Designing a minibinder against GreA

A valine, an oily side chain among mostly polar neighbors, sits on a helix of transcription elongation factor GreA from Bradyrhizobium genosp. SA-3. The site around it includes an alanine, another valine, glutamates and arginines, and a 67-residue helical minibinder is modelled against it.

Target sequence: MNIRAHASSAEAAEIRMTKFPMTSAGHAALQGELSRRIRIERSDLVRRIRQAIADEPNLVENSEYQVALAEQSVNEARIADLESKLARAEVVHSRRHQGLSGPQVGWSGDDQEG

Starting binder: MSEEDKRLVRLGLKYVMALKKGNEEKAKRYEEKLKEKGVKSEEDLEELFSRTPDLAEILARFKRLMQ

Here is the predicted structure of the unmutated complex.
């Protein structure tokens, strides 16, 4: 079977699914931010936009609407970014979980047994 | 970040928008409110935005959108 065909598919998957290593604390921080942006900021922005429209239907002259819309755009972009990073996250939890790390043991530790 | 800090940054965003639109009356009003809160110069405004990285990002994108 053609190795190049398999390698090309594996390379494409690896590029798109490149893991984003982070500490346990870093992972929790990103999860907390994502939760806050969805549960609090998104809801608050929807409310602010609706109120702004009710207060001034002429949206071209509505500074509150335009500010809230800009905030919403950034919040949604950050949410998408956080979801992507968390989907790719690999929490560094130690290499002591040997059932999952098995093949690499042989040469990384033979000179460090001092 | 406090609610007061968010209101102040939003006031700054409205000021920039009023300047971009050429609405001198709104720009003057927002500037006076900013001065009342201790934001008396563009350097003060930049410092304020730097303390709120998320809202500094909003400002940067807002400036590009407002062309």
């Amino acid at each position: 079977m053609n190795i190049r065909a398999h390698a090309s598919s594996a390379e494409a998957a690896e590029i798109r699914m490149t893991k984003f290593p982070m500490t346990s604390a870093g992972h929790a921080a990103l999860q907390g931010e994502l939760s806050r942006r969805i549960r609090i900021e998104r809801s608050d922005l929807v409310r602010r936009i609706r109120q702004a429209i009710a207060d001034e239907p002429n949206l071209v002259e509505n500074s509150e609407y335009q500010v809230a819309l800009a905030e919403q755009s950034v919040n949604e972009a950050r949410i998408a970014d956080l979801e992507s990073k968390l989907a790719r996250a690999e929490v560094v939890h130690s290499r002591r979980h040997q059932g999952l790390s098995g093949p690499q043991v042989g040469w990384s530790g033979d000179d460090q047994e001092g | 970040m406090s609610e007061e800090d968010k209101r102040l940054v939003r006031l700054g965003l409205k000021y920039v928008m009023a300047l971009k639109k050429g609405n001198e009356e709104k720009a003057k009003r927002y500037e006076e409110k900013l001065k009342e809160k201790g934001v008396k110069s563009e350097e003060d405004l930049e410092e304020l935005f730097s303390r709120t990285p998320d809202l500094a990002e909003i400002l940067a994108r807002f400036k590009r959108l407002m062309q």

Every structure and every effect on binding here is computed, not measured.

At the start, binder helix 1 lies along target residues S63 to E71, while helix 4 covers target A70, E71 and V74. Below, target residues are marked as the target's or GreA's, and all others belong to the binder. Each step applies its swaps to the running best, initially the starting binder, and is judged against it.

1. What happens with N23R and D54N in the loops, plus R61Y in helix 4? Predicted affinity is far lower, so the starting binder stays. Beforehand, N23 grazes target E61, D54 forms a salt bridge with target R37, and R61 rests on target V74. The variant has no reliable placement on GreA. Neutralizing D54 may contribute, but the three swaps cannot be separated.

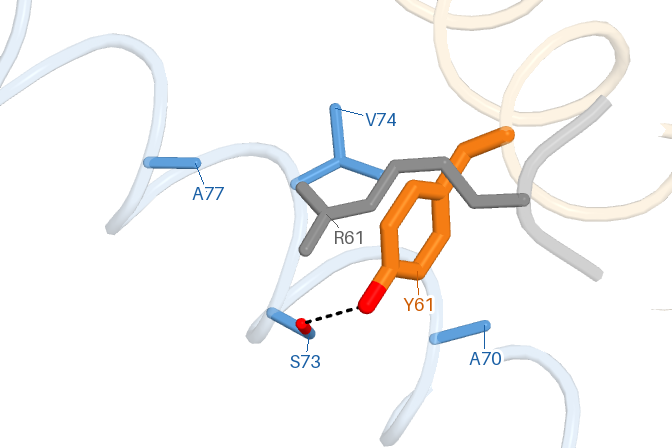
R61Y, with the old side chain in gray, the new one in orange, and target A70, S73, V74 and A77 in blue. Here and below, any dashes link polar atoms that lie close in one sampled model; the discussion ignores those that don't recur across predictions.

2. How does the binder fare with K14R in helix 1 and I58P in helix 4? It is predicted to bind much worse, and both swaps are dropped. K14 originally pairs with target E64, and I58 lies against target A70, E71 and V74. No dependable complex emerges afterward. Arginine preserves the charge, so the likelier culprit is proline, which interrupts a helix's backbone hydrogen bonding.

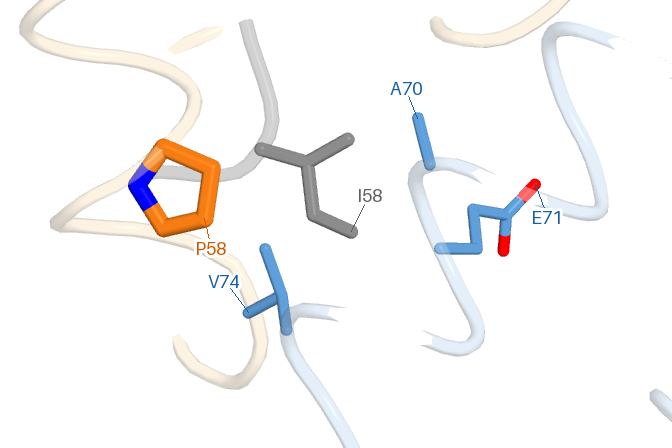
I58P overlaid on the earlier design's pose, beside target A70, E71 and V74.

3. What do I58F and R61F do in helix 4? The pair is strongly disfavored by the calculation and is set aside. Both original residues touch target V74, with I58 also reaching target A70 and E71. Two rigid rings a helical turn apart may crowd this patch, although the variant's position is too uncertain to show that.

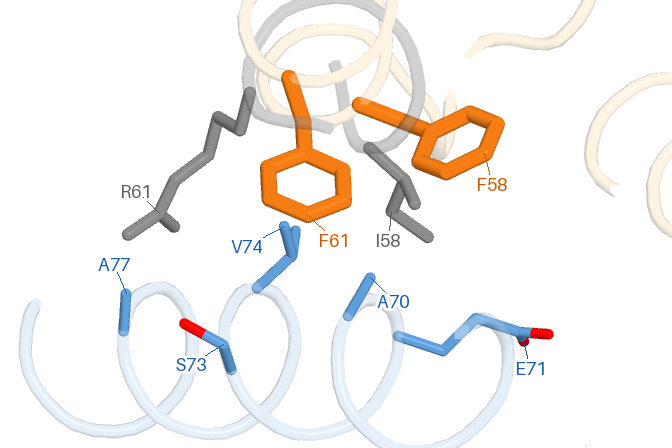
I58F and R61F superimposed on the earlier pose, near target A70, E71, S73 and V74.

4. What follows from R10Q in helix 1 together with R61Q? These swaps are expected to reduce affinity sharply, and neither is kept. R10 lies against target R48 and V67 and forms a salt bridge with target E71, while R61 meets target V74. Glutamine would ease repulsion from target R48 but give up the bridge, perhaps a poor trade. No trustworthy bound arrangement is available to check this.

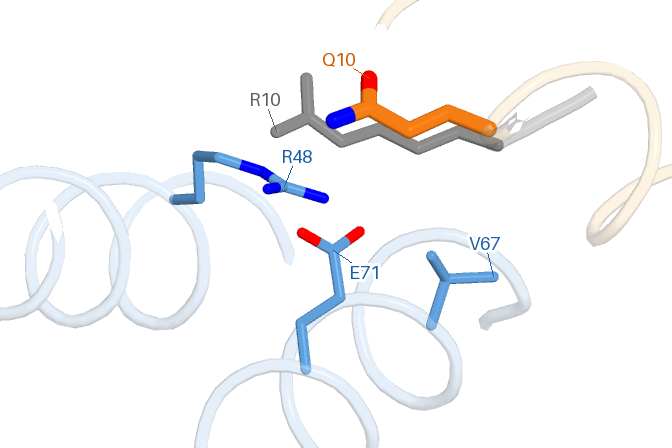
R10Q with target R48, V67 and E71.

5. How about K14E with R61K? The combination is predicted to be very damaging, leaving the running best unchanged. K14 touches target S63 and pairs with target E64, so a glutamate here would plausibly turn attraction into repulsion. R61K keeps a positive side chain where arginine meets target V74. The variant cannot be placed with confidence, so its contacts are unknown.

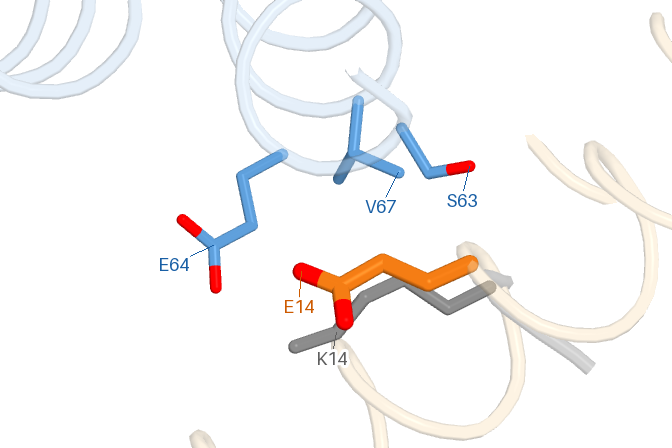
K14E beside target S63, E64 and V67.

6. What comes of R61V and M66F, both in helix 4? Predicted affinity is higher, and this becomes the running best. V61 retains the contact with target V74 and adds target A70. F66 settles against target Q66 and L69, where methionine has no lasting partner. The added nonpolar packing appears to outweigh losses elsewhere, including K21's hydrogen bond to the target V60 backbone, though neither swap can claim the gain alone.

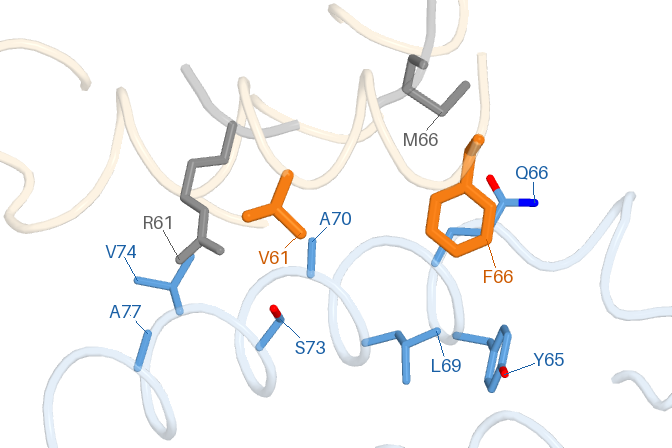
R61V and M66F with target Q66, L69, A70 and V74.

7. Where do R10L, K26Y in helix 2 and E57W in helix 4 lead? The design is predicted to bind far worse and is discarded. In the running best, R10 pairs with target E71, K26 makes polar links to target E61 and S63, and E57 leans on target V74. The variant finds no convincing placement, possibly because it sheds positive charges that face GreA's glutamates.

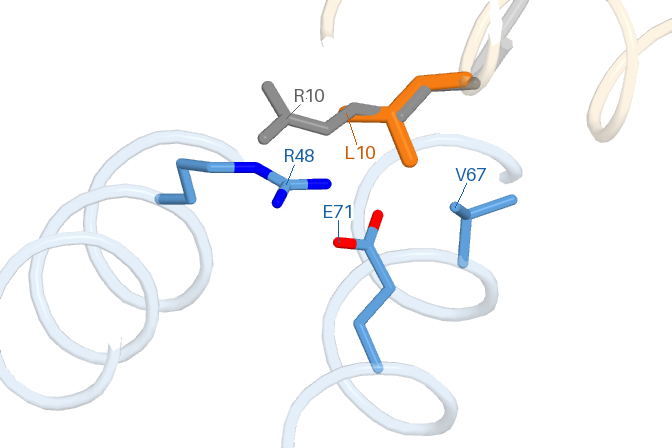
R10L overlaid on the earlier pose, with target R48, V67 and E71.

8. What is the effect of D54S with I58R? The calculation strongly disfavors it, so the step 6 design stands. D54 bridges to target R37 and touches target V74, while I58 covers target E71 and V74. The new contacts are unresolved, but serine cannot supply the negative charge, and arginine may be awkward to bury beside a valine.

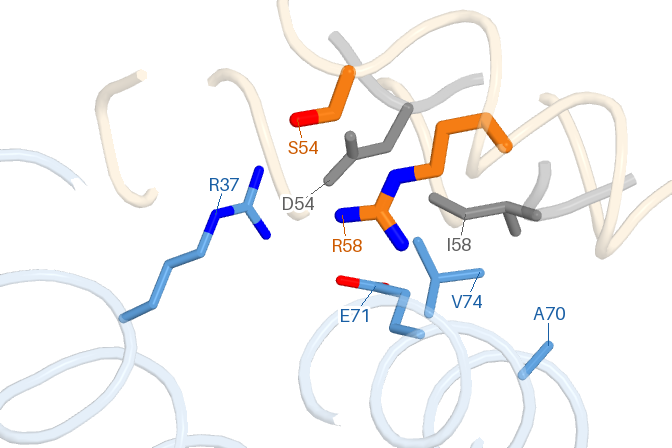
I58R and D54S placed on the earlier pose, near target R37, A70, E71 and V74.

9. How do L13V in helix 1 and V61N turn out? They are expected to reduce affinity and are not carried forward. V13 still reaches target V67, as leucine does. N61, however, loses valine's hold on target A70 and V74, and F66 slips off target Q66. A polar amide probably suits this nonpolar patch less well, though the shorter side chain at 13 may also matter.

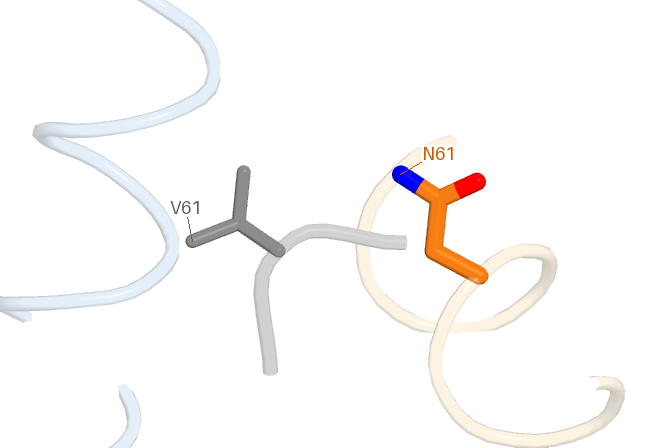
V61N with the old binder laid onto the new pose and no target residue near enough to draw.

10. What results from M17L and L19V in helix 1, with F62I in helix 4? The set is predicted to be advantageous, and all three enter the running best. M17 only brushes target V67, whereas L17 sits against target S63 and Q66. Likewise, I62 packs against target A70, which phenylalanine merely skims. Position 19 has no stable target contact either way. A closer fit at 17 or 62 may explain the gain, which comes despite R10 losing its salt bridge to target E71.

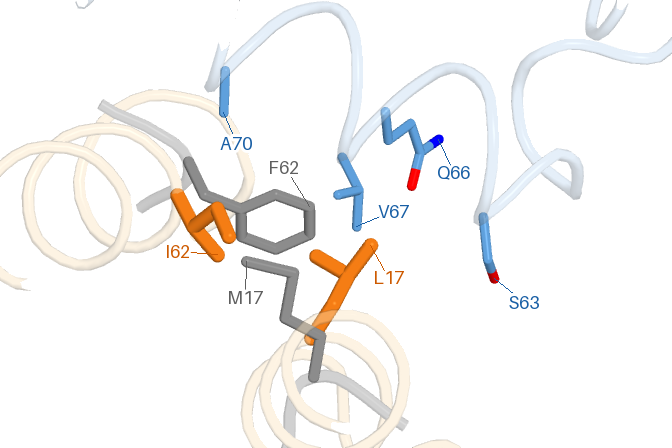
M17L and F62I with target S63, Q66, V67 and A70.

11. How does the design respond to I58V, L59A and V61E in helix 4? Predicted affinity is much lower, so the step 10 design remains. V58 keeps isoleucine's partners and adds target A70. E61 extends from target A70 to target S73 and V74, hydrogen bonding to the serine. Position 59 stays out of the interface. These contacts do not explain the drop; partly burying a charge or loosening the binder's own packing might.

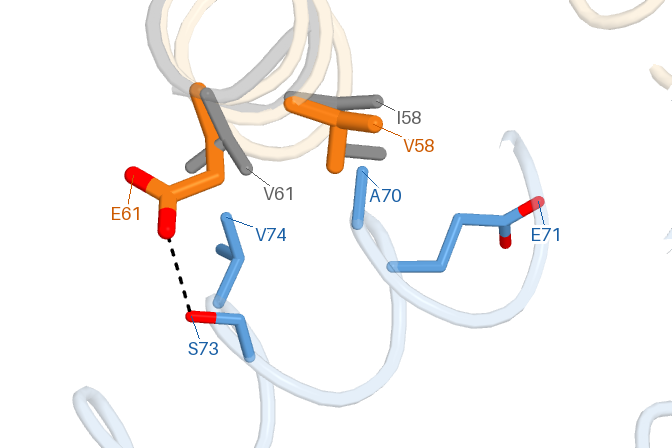
I58V and V61E beside target A70, E71, S73 and V74.

12. What about two alanines in helix 4, I58A and K63A? This variant is predicted to bind worse and is left behind. A58 touches target A70 and E71 but no longer reaches target V74, and neither residue at 63 steadily engages GreA. R10 regains its bridge to target E71, while F66 loses target Q66. Reduced coverage of the target's valine is one plausible cost.

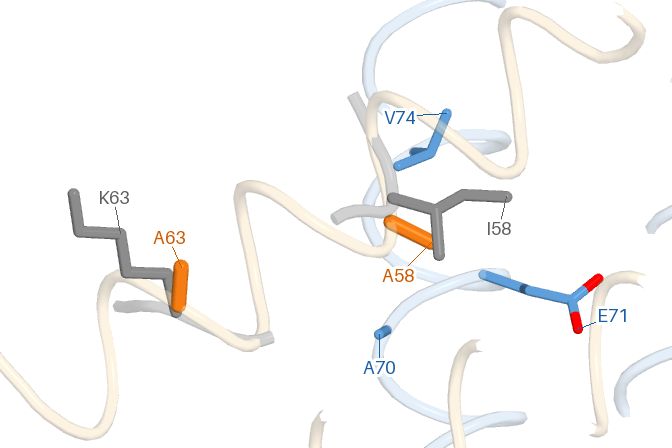
I58A and K63A with target A70, E71 and V74.

13. What happens with K21Y in helix 1 and K26Y? The pair is predicted to be highly damaging, and both lysines stay. K21 hydrogen bonds to target Q66 and the target V60 backbone, whereas Y21 only rests on that glutamine. Y26 exchanges lysine's links to target E61 and S63 for a hydrogen bond to target E56. D54 also loses its bridge to target R37. The tyrosines seem unable to reproduce the network made by flexible, charged side chains.

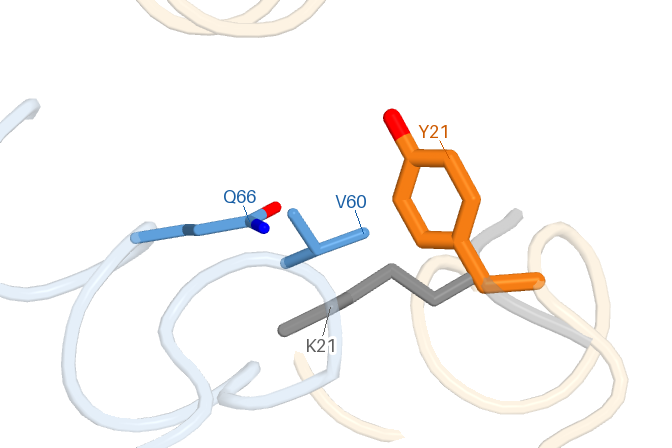
K21Y with the old binder laid onto the new pose, near target V60 and Q66.

14. How do L8V and L17M in helix 1 fare? They are expected to enhance affinity, and both join the running best. Position 8 has no persistent target contact before or after. The restored M17 keeps leucine's contact with target Q66 but not with target S63. R10 regains target V67, while hydrogen bonds to target V60 and S63 disappear. The contacts offer no clear explanation, and an indirect effect of V8 is possible.

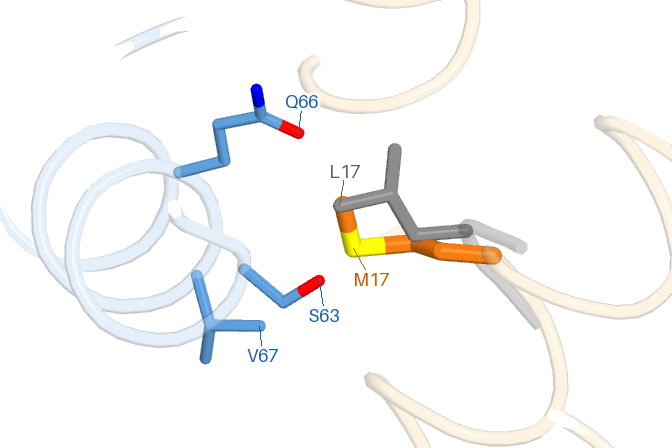
L17M beside target S63, Q66 and V67.

15. What do L13R, D54S and I58D produce together? Predicted affinity is far lower, and the swaps are rejected. L13 covers target V67, I58 covers target E71 and V74, and D54 pairs with target R37. No reliable complex is found for the variant. It plausibly suffers from placing charges against valines, setting an acid near target E71 and removing the salt bridge.

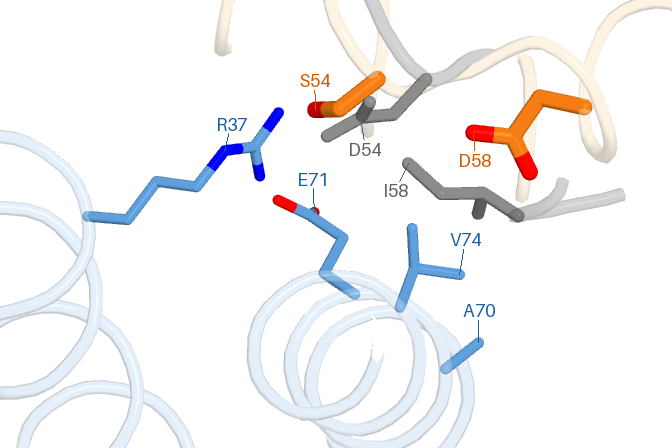
D54S and I58D overlaid on the earlier pose, with target R37, A70, E71 and V74.

16. What follows when K14E is paired with D54G? The calculation disfavors the combination, so the step 14 design holds. E14 lies against target S63, E64 and V67, but lysine's salt bridge to that glutamate becomes a meeting of like charges. G54 gives up aspartate's contacts with target R37 and V74. Lost charge pairing probably outweighs the new hydrogen bonds made by A18 and Y30.

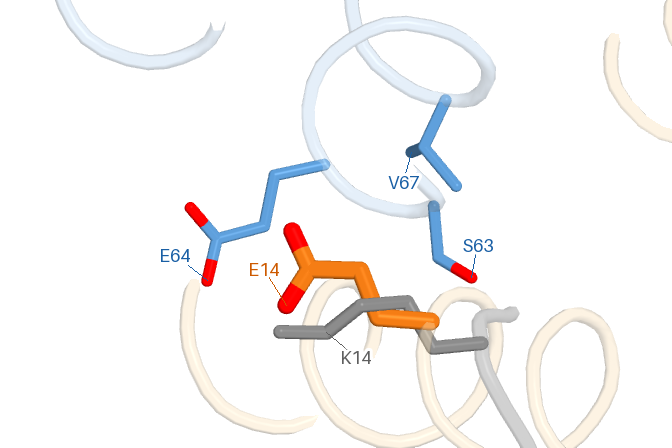
K14E with target S63, E64 and V67.

17. How does the binder do with D54Y and F66Y? It is predicted to bind worse, and neither swap is retained. Y54 still touches target V74 and gains packing and a hydrogen bond with target R78, but the bridge to target R37 is gone. Y66 lacks phenylalanine's steady contacts with target Q66 and L69, perhaps because its hydroxyl prefers water. Either loss could be responsible.

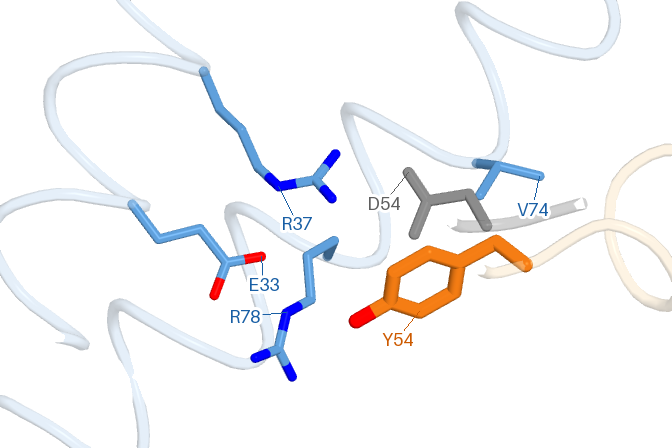
D54Y among target E33, R37, V74 and R78.

The overall best is the step 14 design, which carries L8V, L19V, R61V, F62I and M66F. It is predicted to bind far better than the starting binder, and its interface is modelled with confidence.

Final binder: MSEEDKRVVRLGLKYVMAVKKGNEEKAKRYEEKLKEKGVKSEEDLEELFSRTPDLAEILAVIKRLFQ

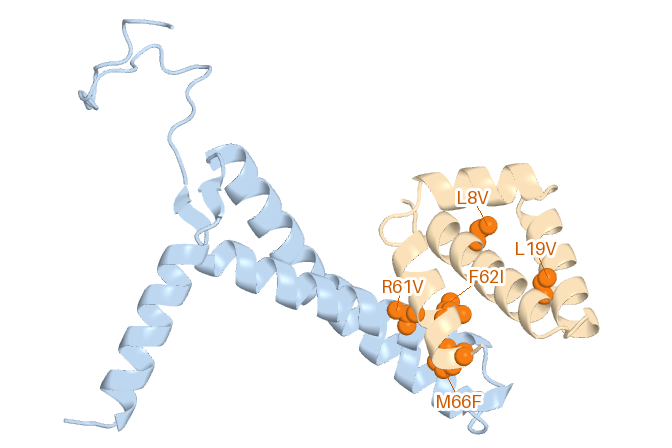
The whole final complex, with the target in pale blue, the binder in pale orange and side chains that differ from the start as orange spheres.

So what does GreA want from a binder? The predictions favor a nonpolar center, with L13 on target V67, I58 on target E71 and V74, and the compact, branched V61 and I62 around target A70. Beside these, F66 covers target Q66 and L69, and M17 meets target Q66. Leucine at 17 also appears in a favored design.

Around that center, the predictions favor complementary polar groups: positive K14 for target E64, negative D54 for target R37, and lysines at 21 and 26 donating hydrogen bonds to target Q66 and the target E61 backbone, respectively. R10 adds packing against target R48 and V67, and E57 against target V74.

The calculation disfavors designs that reverse the charge at 14, remove it at 10, 21, 26 or 54, replace the isoleucine at 58, put polar or aromatic side chains at 61, or add a hydroxyl to F66. Because every step combines swaps, each of these preferences is an inference. Together they point to snug nonpolar side chains over the target's valines and alanine, with the surrounding charge pairs preserved.